A tyrosine, able both to pack with its ring and to hydrogen bond with its hydroxyl, stands out on the strands that form this binding site. The target is a DUF4440 domain-containing protein from Caenorhabditis, and the binder is a helical, 67-residue minibinder.

Target sequence: MASYTAQQAEAALKPQFDVYAKAVDDEKWDVVEGFYHPNGVLVHKDKECTFGNKAITAYLAKFAEGTGKSVATVSNAKYEGAGDYLIITADFSADTEKAGTVKGKFLQIWKKEGDRHLVFHDEFEITA

Starting binder: SDDVDERDLPPVGAEILAALIRGYYAAQRQSPALGRTYLESIVRSFEEQGTPEARAIAAALRRRLGR

Structure prediction before any mutation:
Amino acid sequence: MASYTAQQAEAALKPQFDVYAKAVDDEKWDVVEGFYHPNGVLVHKDKECTFGNKAITAYLAKFAEGTGKSVATVSNAKYEGAGDYLIITADFSADTEKAGTVKGKFLQIWKKEGDRHLVFHDEFEITA
Amino acid sequence: SDDVDERDLPPVGAEILAALIRGYYAAQRQSPALGRTYLESIVRSFEEQGTPEARAIAAALRRRLGR
Repeated sequence: MASYTAQQAEAALKPQFDVYAKAVDDEKWDVVEGFYHPNGVLVHKDKECTFGNKAITAYLAKFAEGTGKSVATVSNAKYEGAGDYLIITADFSADTEKAGTVKGKFLQIWKKEGDRHLVFHDEFEITA
Repeated sequence: SDDVDERDLPPVGAEILAALIRGYYAAQRQSPALGRTYLESIVRSFEEQGTPEARAIAAALRRRLGR
């Protein structure tokens, strides 16, 4: 299985991740749905799992209704890659209109499908 | 052991596989059918890579997690 250096993984994933993250911040849910794999999962660690791009997007939209508008800051990002998979792990902090500051950690696996990568596994926890 | 364990893989491959296995269990807790669909996507991906290592991972996943 081919592997990436951290720099190669970052170069391959970060541009796509940034577009995705901006779309989430802007609540462009049709764009966000396009980033998720039809068979992917969103895992709120030790809480619940949501399966499929449509359900995941609905979950995120409902989450955003609860927090109000928010802009997430991503820090301490580490990138990895092997074969058809690219991974980002990072911290997040989001200042929200209704729920104060939400902080946590996340891990996303982007799975190659044809000539692009889609989010196949998105796992997060809220730490503050 | 004869079973694939994420601890027996190269570090990069092991971390990816460990996360994918967590995703499988998360989907399976929601329903066995969703777990199976998730697992089949993973197994197909490794089979299509075609390397001996990827095929061995796919076979182990079918035996252990897709029963």

All structures and effects here come from comparing computed models, not from measurement. Each mutant is judged against the reference, the best design so far.

## Mutant 1

Q: Binder L34, on helix 2, rests against target F51. What does L34E do?

A: Predicted affinity increases greatly, and this mutant becomes the reference. Glutamate still meets F51, while binder V12 gains target E80. The contacts do not explain so large a gain.

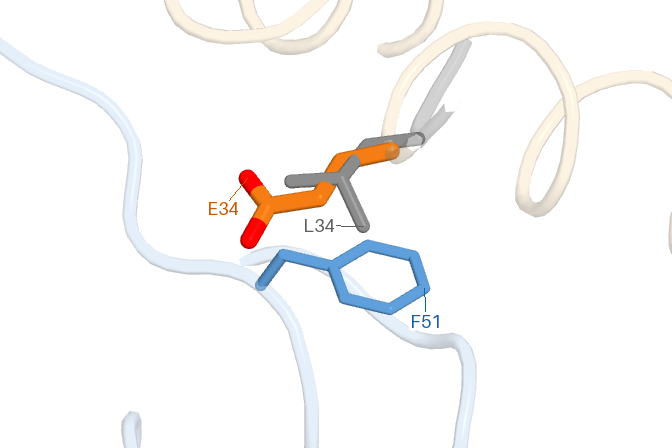
L34E beside target F51, with the old side chain gray, the new one orange and target residues blue. Only one of the repeated predictions is pictured each time, with dashes for its possible hydrogen bonds; a bond that most other predictions lack is treated as absent in the text.

## Mutant 2

Q: On helix 2, binder Y38 contacts target V41, F51 and F120 and hydrogen bonds to H121. How does Y38F fare?

A: It underperforms in silico and is dropped. The ring keeps V41 and F51 but loses F120 and the bond to H121, suggesting that the hydroxyl helps seat it.

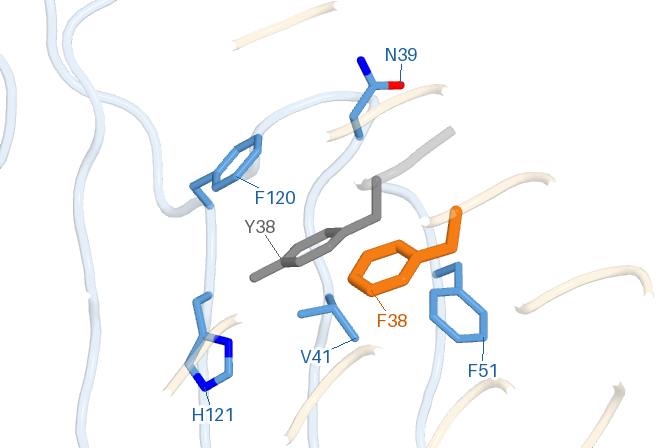
Y38F among target N39, V41, F51, F120 and H121.

## Mutant 3

Q: Binder E53, on helix 3, hydrogen bonds to the backbone of target M1. What follows from E53F?

A: Predicted binding is reduced, so E53 stays. Phenylalanine lies against target M1 and Y85, but that packing apparently cannot replace the polar interaction.

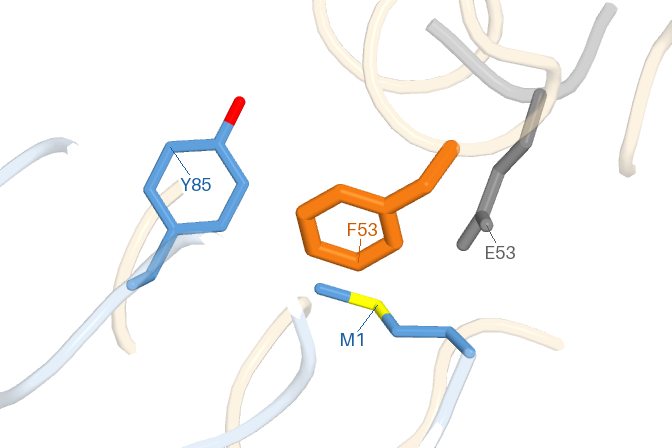
E53F near target M1 and Y85, with the old binder overlaid on the new pose.

## Mutant 4

Q: Binder V12, on helix 1, touches target E80 and G81, while binder E34 and E53 meet target F51 and M1, respectively. What if V12I, E34L and E53R are combined?

A: The set is predicted to be highly damaging and is discarded. I12 keeps only E80, L34 still touches F51, and R53 has no stable partner. Reversing the favorable L34E probably contributes, though no mutation is isolated.

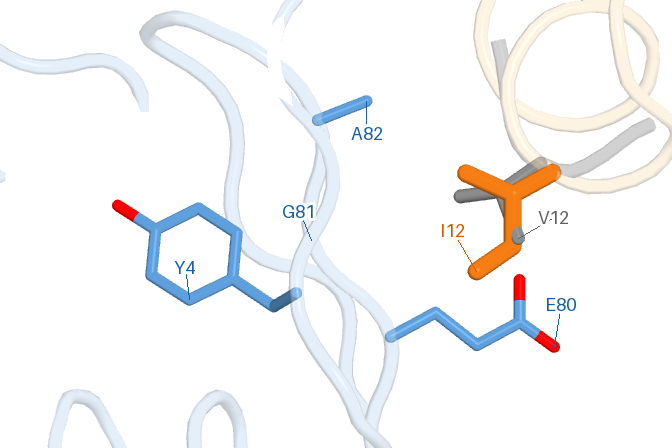
V12I with target Y4, E80, G81 and A82.

## Mutant 5

Q: Binder Q30, on helix 1, leans on target C49 and hydrogen bonds to its backbone. What is the effect of Q30Y?

A: Predicted affinity decreases sharply, and Q30 is retained. Tyrosine contacts target F51 instead. The glutamine amide likely suits this strand's backbone in a way the bulky ring cannot.

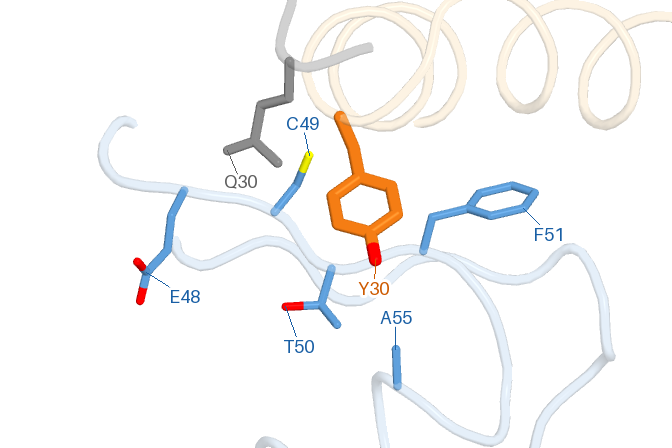
Q30Y alongside target E48, C49, T50 and F51.

## Mutant 6

Q: Binder A54, on helix 3, has no lasting contact with the target. What happens with A54S?

A: It far outperforms the reference in silico and replaces it. Serine hydrogen bonds to target Y85, the pose shifts, and binder S45 gains target N39 and F120. Both the bond and the repositioning may help.

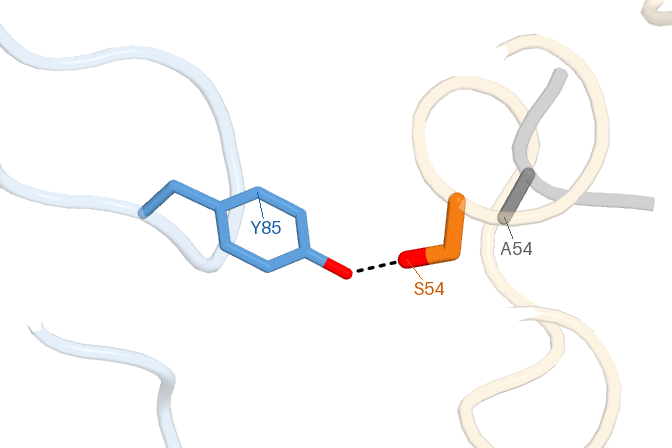
A54S and target Y85, with the old binder superimposed on the new pose.

## Mutant 7

Q: Binder S45, on helix 2, now hydrogen bonds to target N39 and touches F120. How does S45D compare?

A: Predicted binding is essentially unchanged, and the reference keeps serine. Aspartate preserves both interactions and adds packing against N39, so either small polar residue seems to serve.

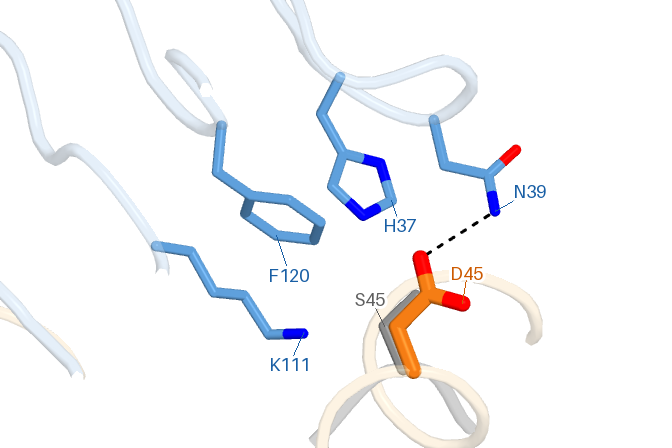
S45D among target H37, N39, K111 and F120.

## Mutant 8

Q: Binder E15, on helix 1, touches target I87 and lies near the similarly charged E80. What does E15Q bring?

A: It is predicted to impair binding and is set aside. Glutamine keeps I87 and removes the charge pairing, but binder Q49 and E53 lose packing against target K111 and Y85, respectively. Those distant losses may outweigh any relief.

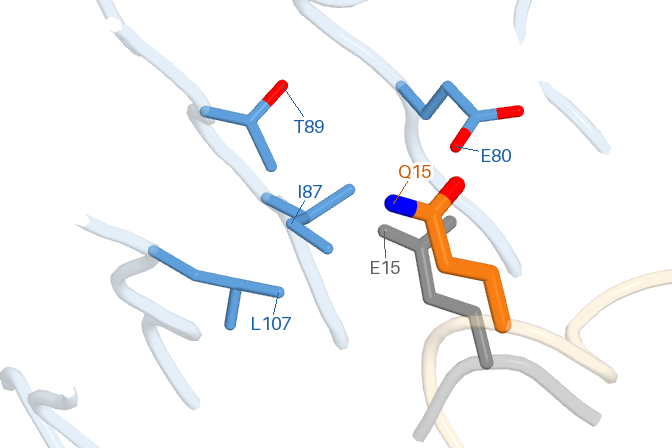
E15Q facing target E80, I87, T89 and L107.

## Mutant 9

Q: Binder P10 sits in a loop against target M1. What comes of P10W?

A: It is predicted to be tolerated, without a gain, so proline remains. Tryptophan reaches target A82 as well as M1, but extra contact at this rim appears to count for little.

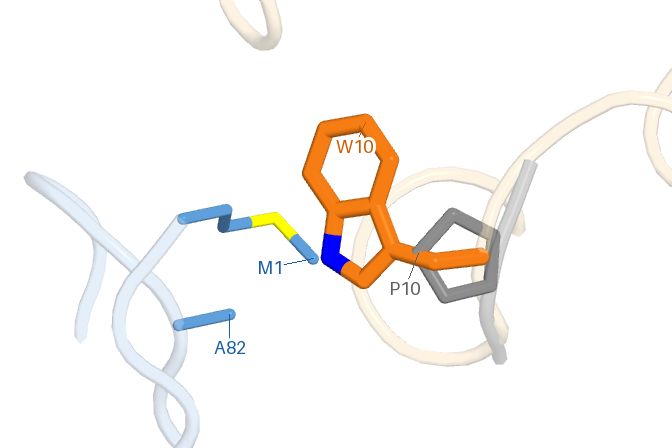
P10W next to target M1 and A82.

## Mutant 10

Q: Binder R22, on helix 1, packs against target E123 and forms a salt bridge with it. How does R22H perform?

A: Predicted binding is greatly reduced, and R22 stays. Histidine hydrogen bonds to E123 in a shifted pose. Being shorter and mostly neutral, it probably cannot match arginine's attraction to the carboxylate.

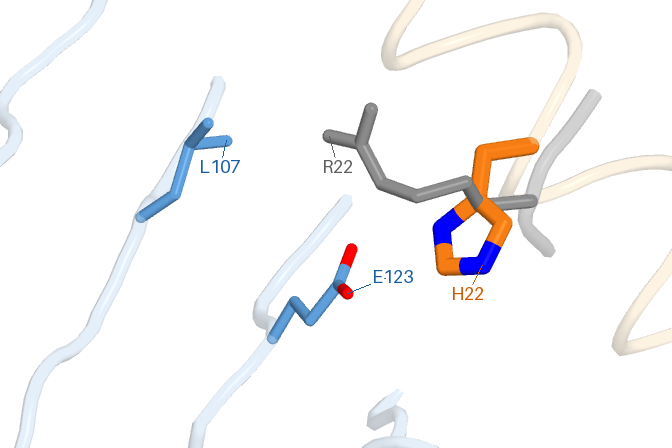
R22H with target L107 and E123.

## Mutant 11

Q: Binder E15 still sits on target I87, close to E80. What about E15W?

A: This mutant underperforms badly in silico and is rejected. Tryptophan covers target I87, T89 and L107, but the pose moves, and binder P10 and V12 lose contacts with the target's loops. The ring may be too large for the previous fit.

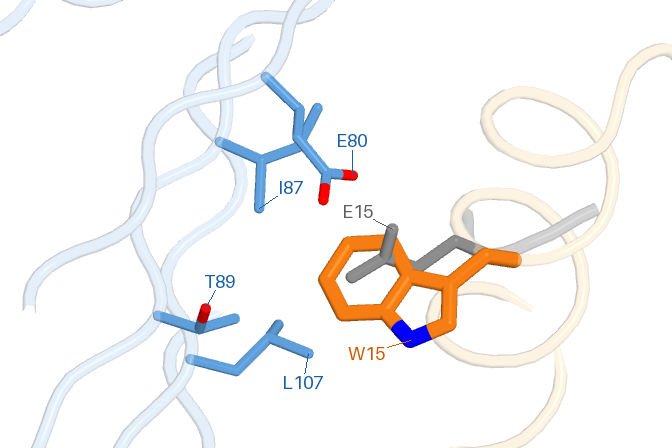
E15W against target E80, I87, T89 and L107.

## Mutant 12

Q: On helix 1, binder I16 touches target Y85, I87 and I109. On helix 2, binder F46 touches target Y85, K111 and F120, and binder Q49 hydrogen bonds to target D84, K111 and the K112 backbone. What do I16W, F46Y and Q49H do together?

A: Predicted affinity decreases steeply, so none is kept. W16 adds target A82, but the pose changes and neither Y46 nor H49 holds a steady contact. Added bulk may displace helix 2, although the blame cannot be assigned to one mutation.

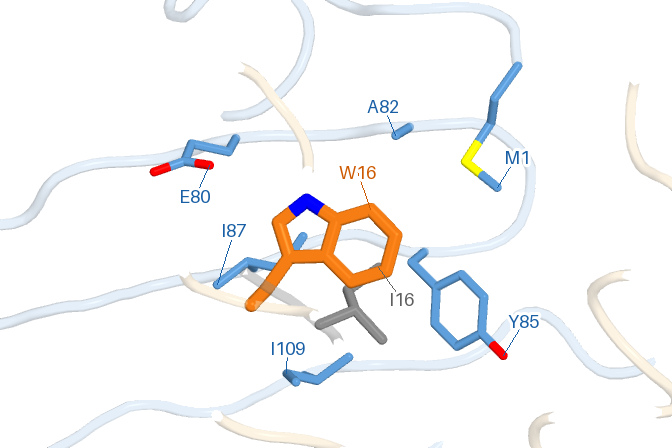
I16W amid target residues including A82, Y85, I87 and I109.

## Mutant 13

Q: Binder E53 now touches target M1 and Y85 and bonds to the backbone of D84, near that residue's negative charge. What does E53R do alone?

A: It is predicted to be damaging, and the reference stands. Arginine finds no stable partner and the binder shifts. Any benefit from reversing the charge seems smaller than the cost of losing glutamate's contacts.

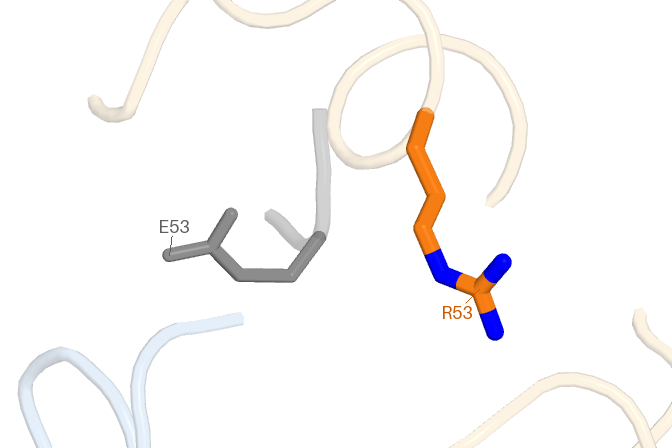
E53R, with the old binder overlaid on the new pose and no target residue near enough to draw.

## Mutant 14

Q: Binder E15 lies by target I87 and E80, and binder S54 bonds to target Y85. Binder R29, on helix 1, engages target D46 through packing, a salt bridge and a bond to its backbone. How do E15L, R29Q and S54F fare jointly?

A: The combination is predicted to be advantageous and becomes the reference. L15 contacts target I87 and L107, F54 nestles against target M1, A82, G83 and Y85, and Q29 lets go of D46. New hydrophobic packing plausibly outweighs the lost polar bonds, but each mutation's share is unknown.

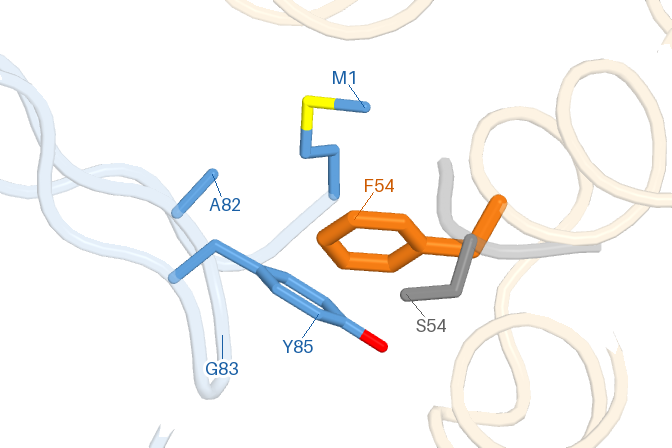
S54F with target M1, A82, G83 and Y85, the old binder superimposed on the new pose.

## Mutant 15

Q: Binder Y38 still spans target V41, F51 and F120 and bonds to H121. What is the result of Y38T?

A: It is predicted to impair binding severely, so tyrosine stays. Threonine only grazes target N39 and F51. It has a hydroxyl but presumably lacks the reach to deliver it or to fill the ring's space.

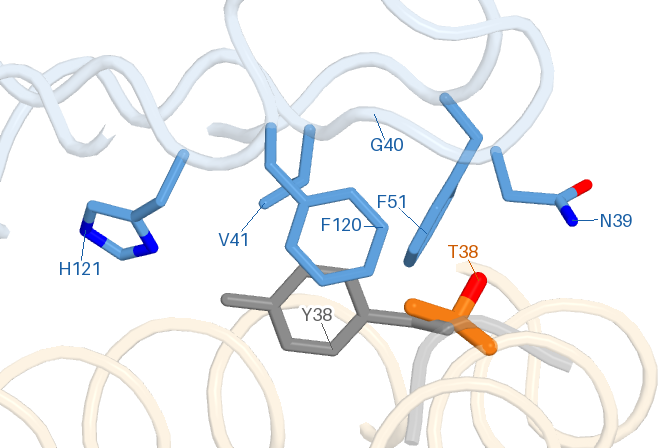
Y38T near target N39, V41, F51, F120 and H121.

## Mutant 16

Q: Binder P10 touches target M1, binder E34 touches target F51, and binder F54 meets target M1, A82, G83 and Y85. Where do P10D, E34L and F54S lead?

A: Predicted binding is much reduced, and all three are dropped. D10 just brushes target S3 and A82, L34 just brushes target C49, and S54 regains its bond to Y85. Weaker packing at both ends of the interface is a likely cause.

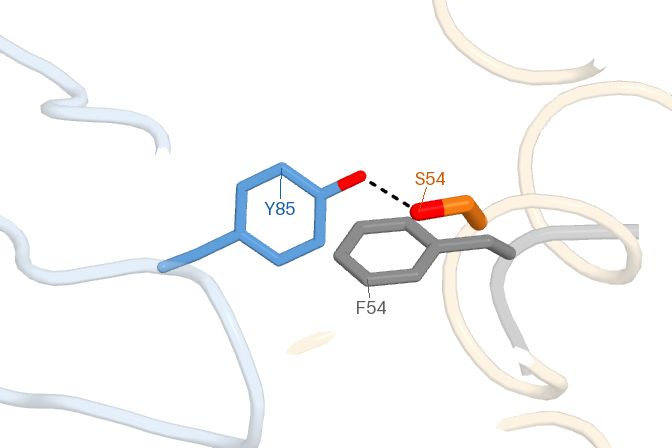
F54S by target Y85, with the old binder overlaid on the new pose.

## Mutant 17

Q: Along helix 2, binder E34, T37 and Y38 all touch target F51. T37 also meets target N39, and Y38 meets target V41, F120 and H121. What happens with E34M, T37S and Y38W?

A: The mutant strongly underperforms in silico and is not adopted. M34 keeps F51, S37 makes no lasting contact, and W38 retains only V41. Losing tyrosine's fit would agree with the other mutations at 38, though its neighbors may matter too.

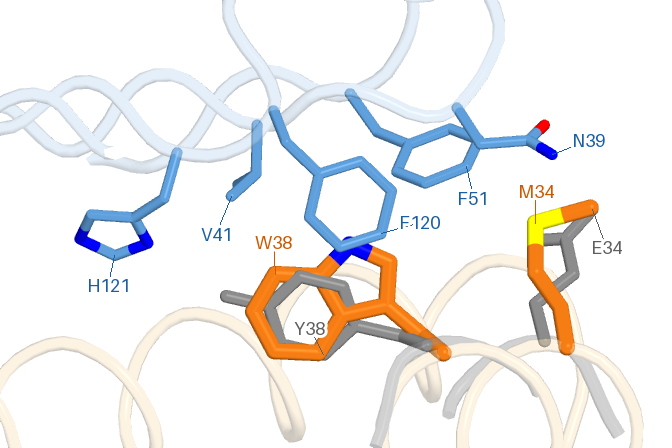
Y38W and E34M with target N39, V41, F51, F120 and H121, the old binder superimposed on the new pose.

## What this target wants

The best design is mutant 14, which carries E15L, R29Q, L34E and A54F relative to the start. Its predicted binding is greatly improved over the starting binder's, and its interface is modelled with confidence.

Final binder: SDDVDERDLPPVGALILAALIRGYYAAQQQSPAEGRTYLESIVRSFEEQGTPEFRAIAAALRRRLGR

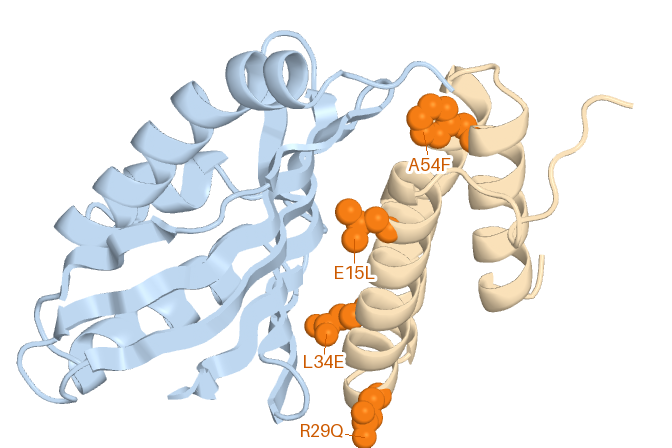
The final complex, with the target pale blue, the binder pale orange and side chains that differ from the start as orange spheres.

The predictions favor a binder with well-placed polar groups around its hydrophobic contacts. They call for tyrosine at 38, covering target V41, F51 and F120 while bonding to H121, and arginine at 22, paired with target E123. Glutamine at 30 and glutamate at 53 suit the target backbone at C49 and M1, respectively. At binder position 34, glutamate is strongly preferred to leucine, for reasons that remain unclear.

Binder position 54 does better when it engages target Y85. Serine helps on its own, and phenylalanine features in the best design together with L15 and Q29. Binder I16, F46 and Q49 are worth keeping as a group, while P10W and S45D are tolerated.

The models disfavor large aromatics at binder positions 15, 30 and 53, and any tested replacement of Y38. They also caution against removing a glutamate merely because a target acid lies nearby, since both E15Q and E53R lower predicted affinity.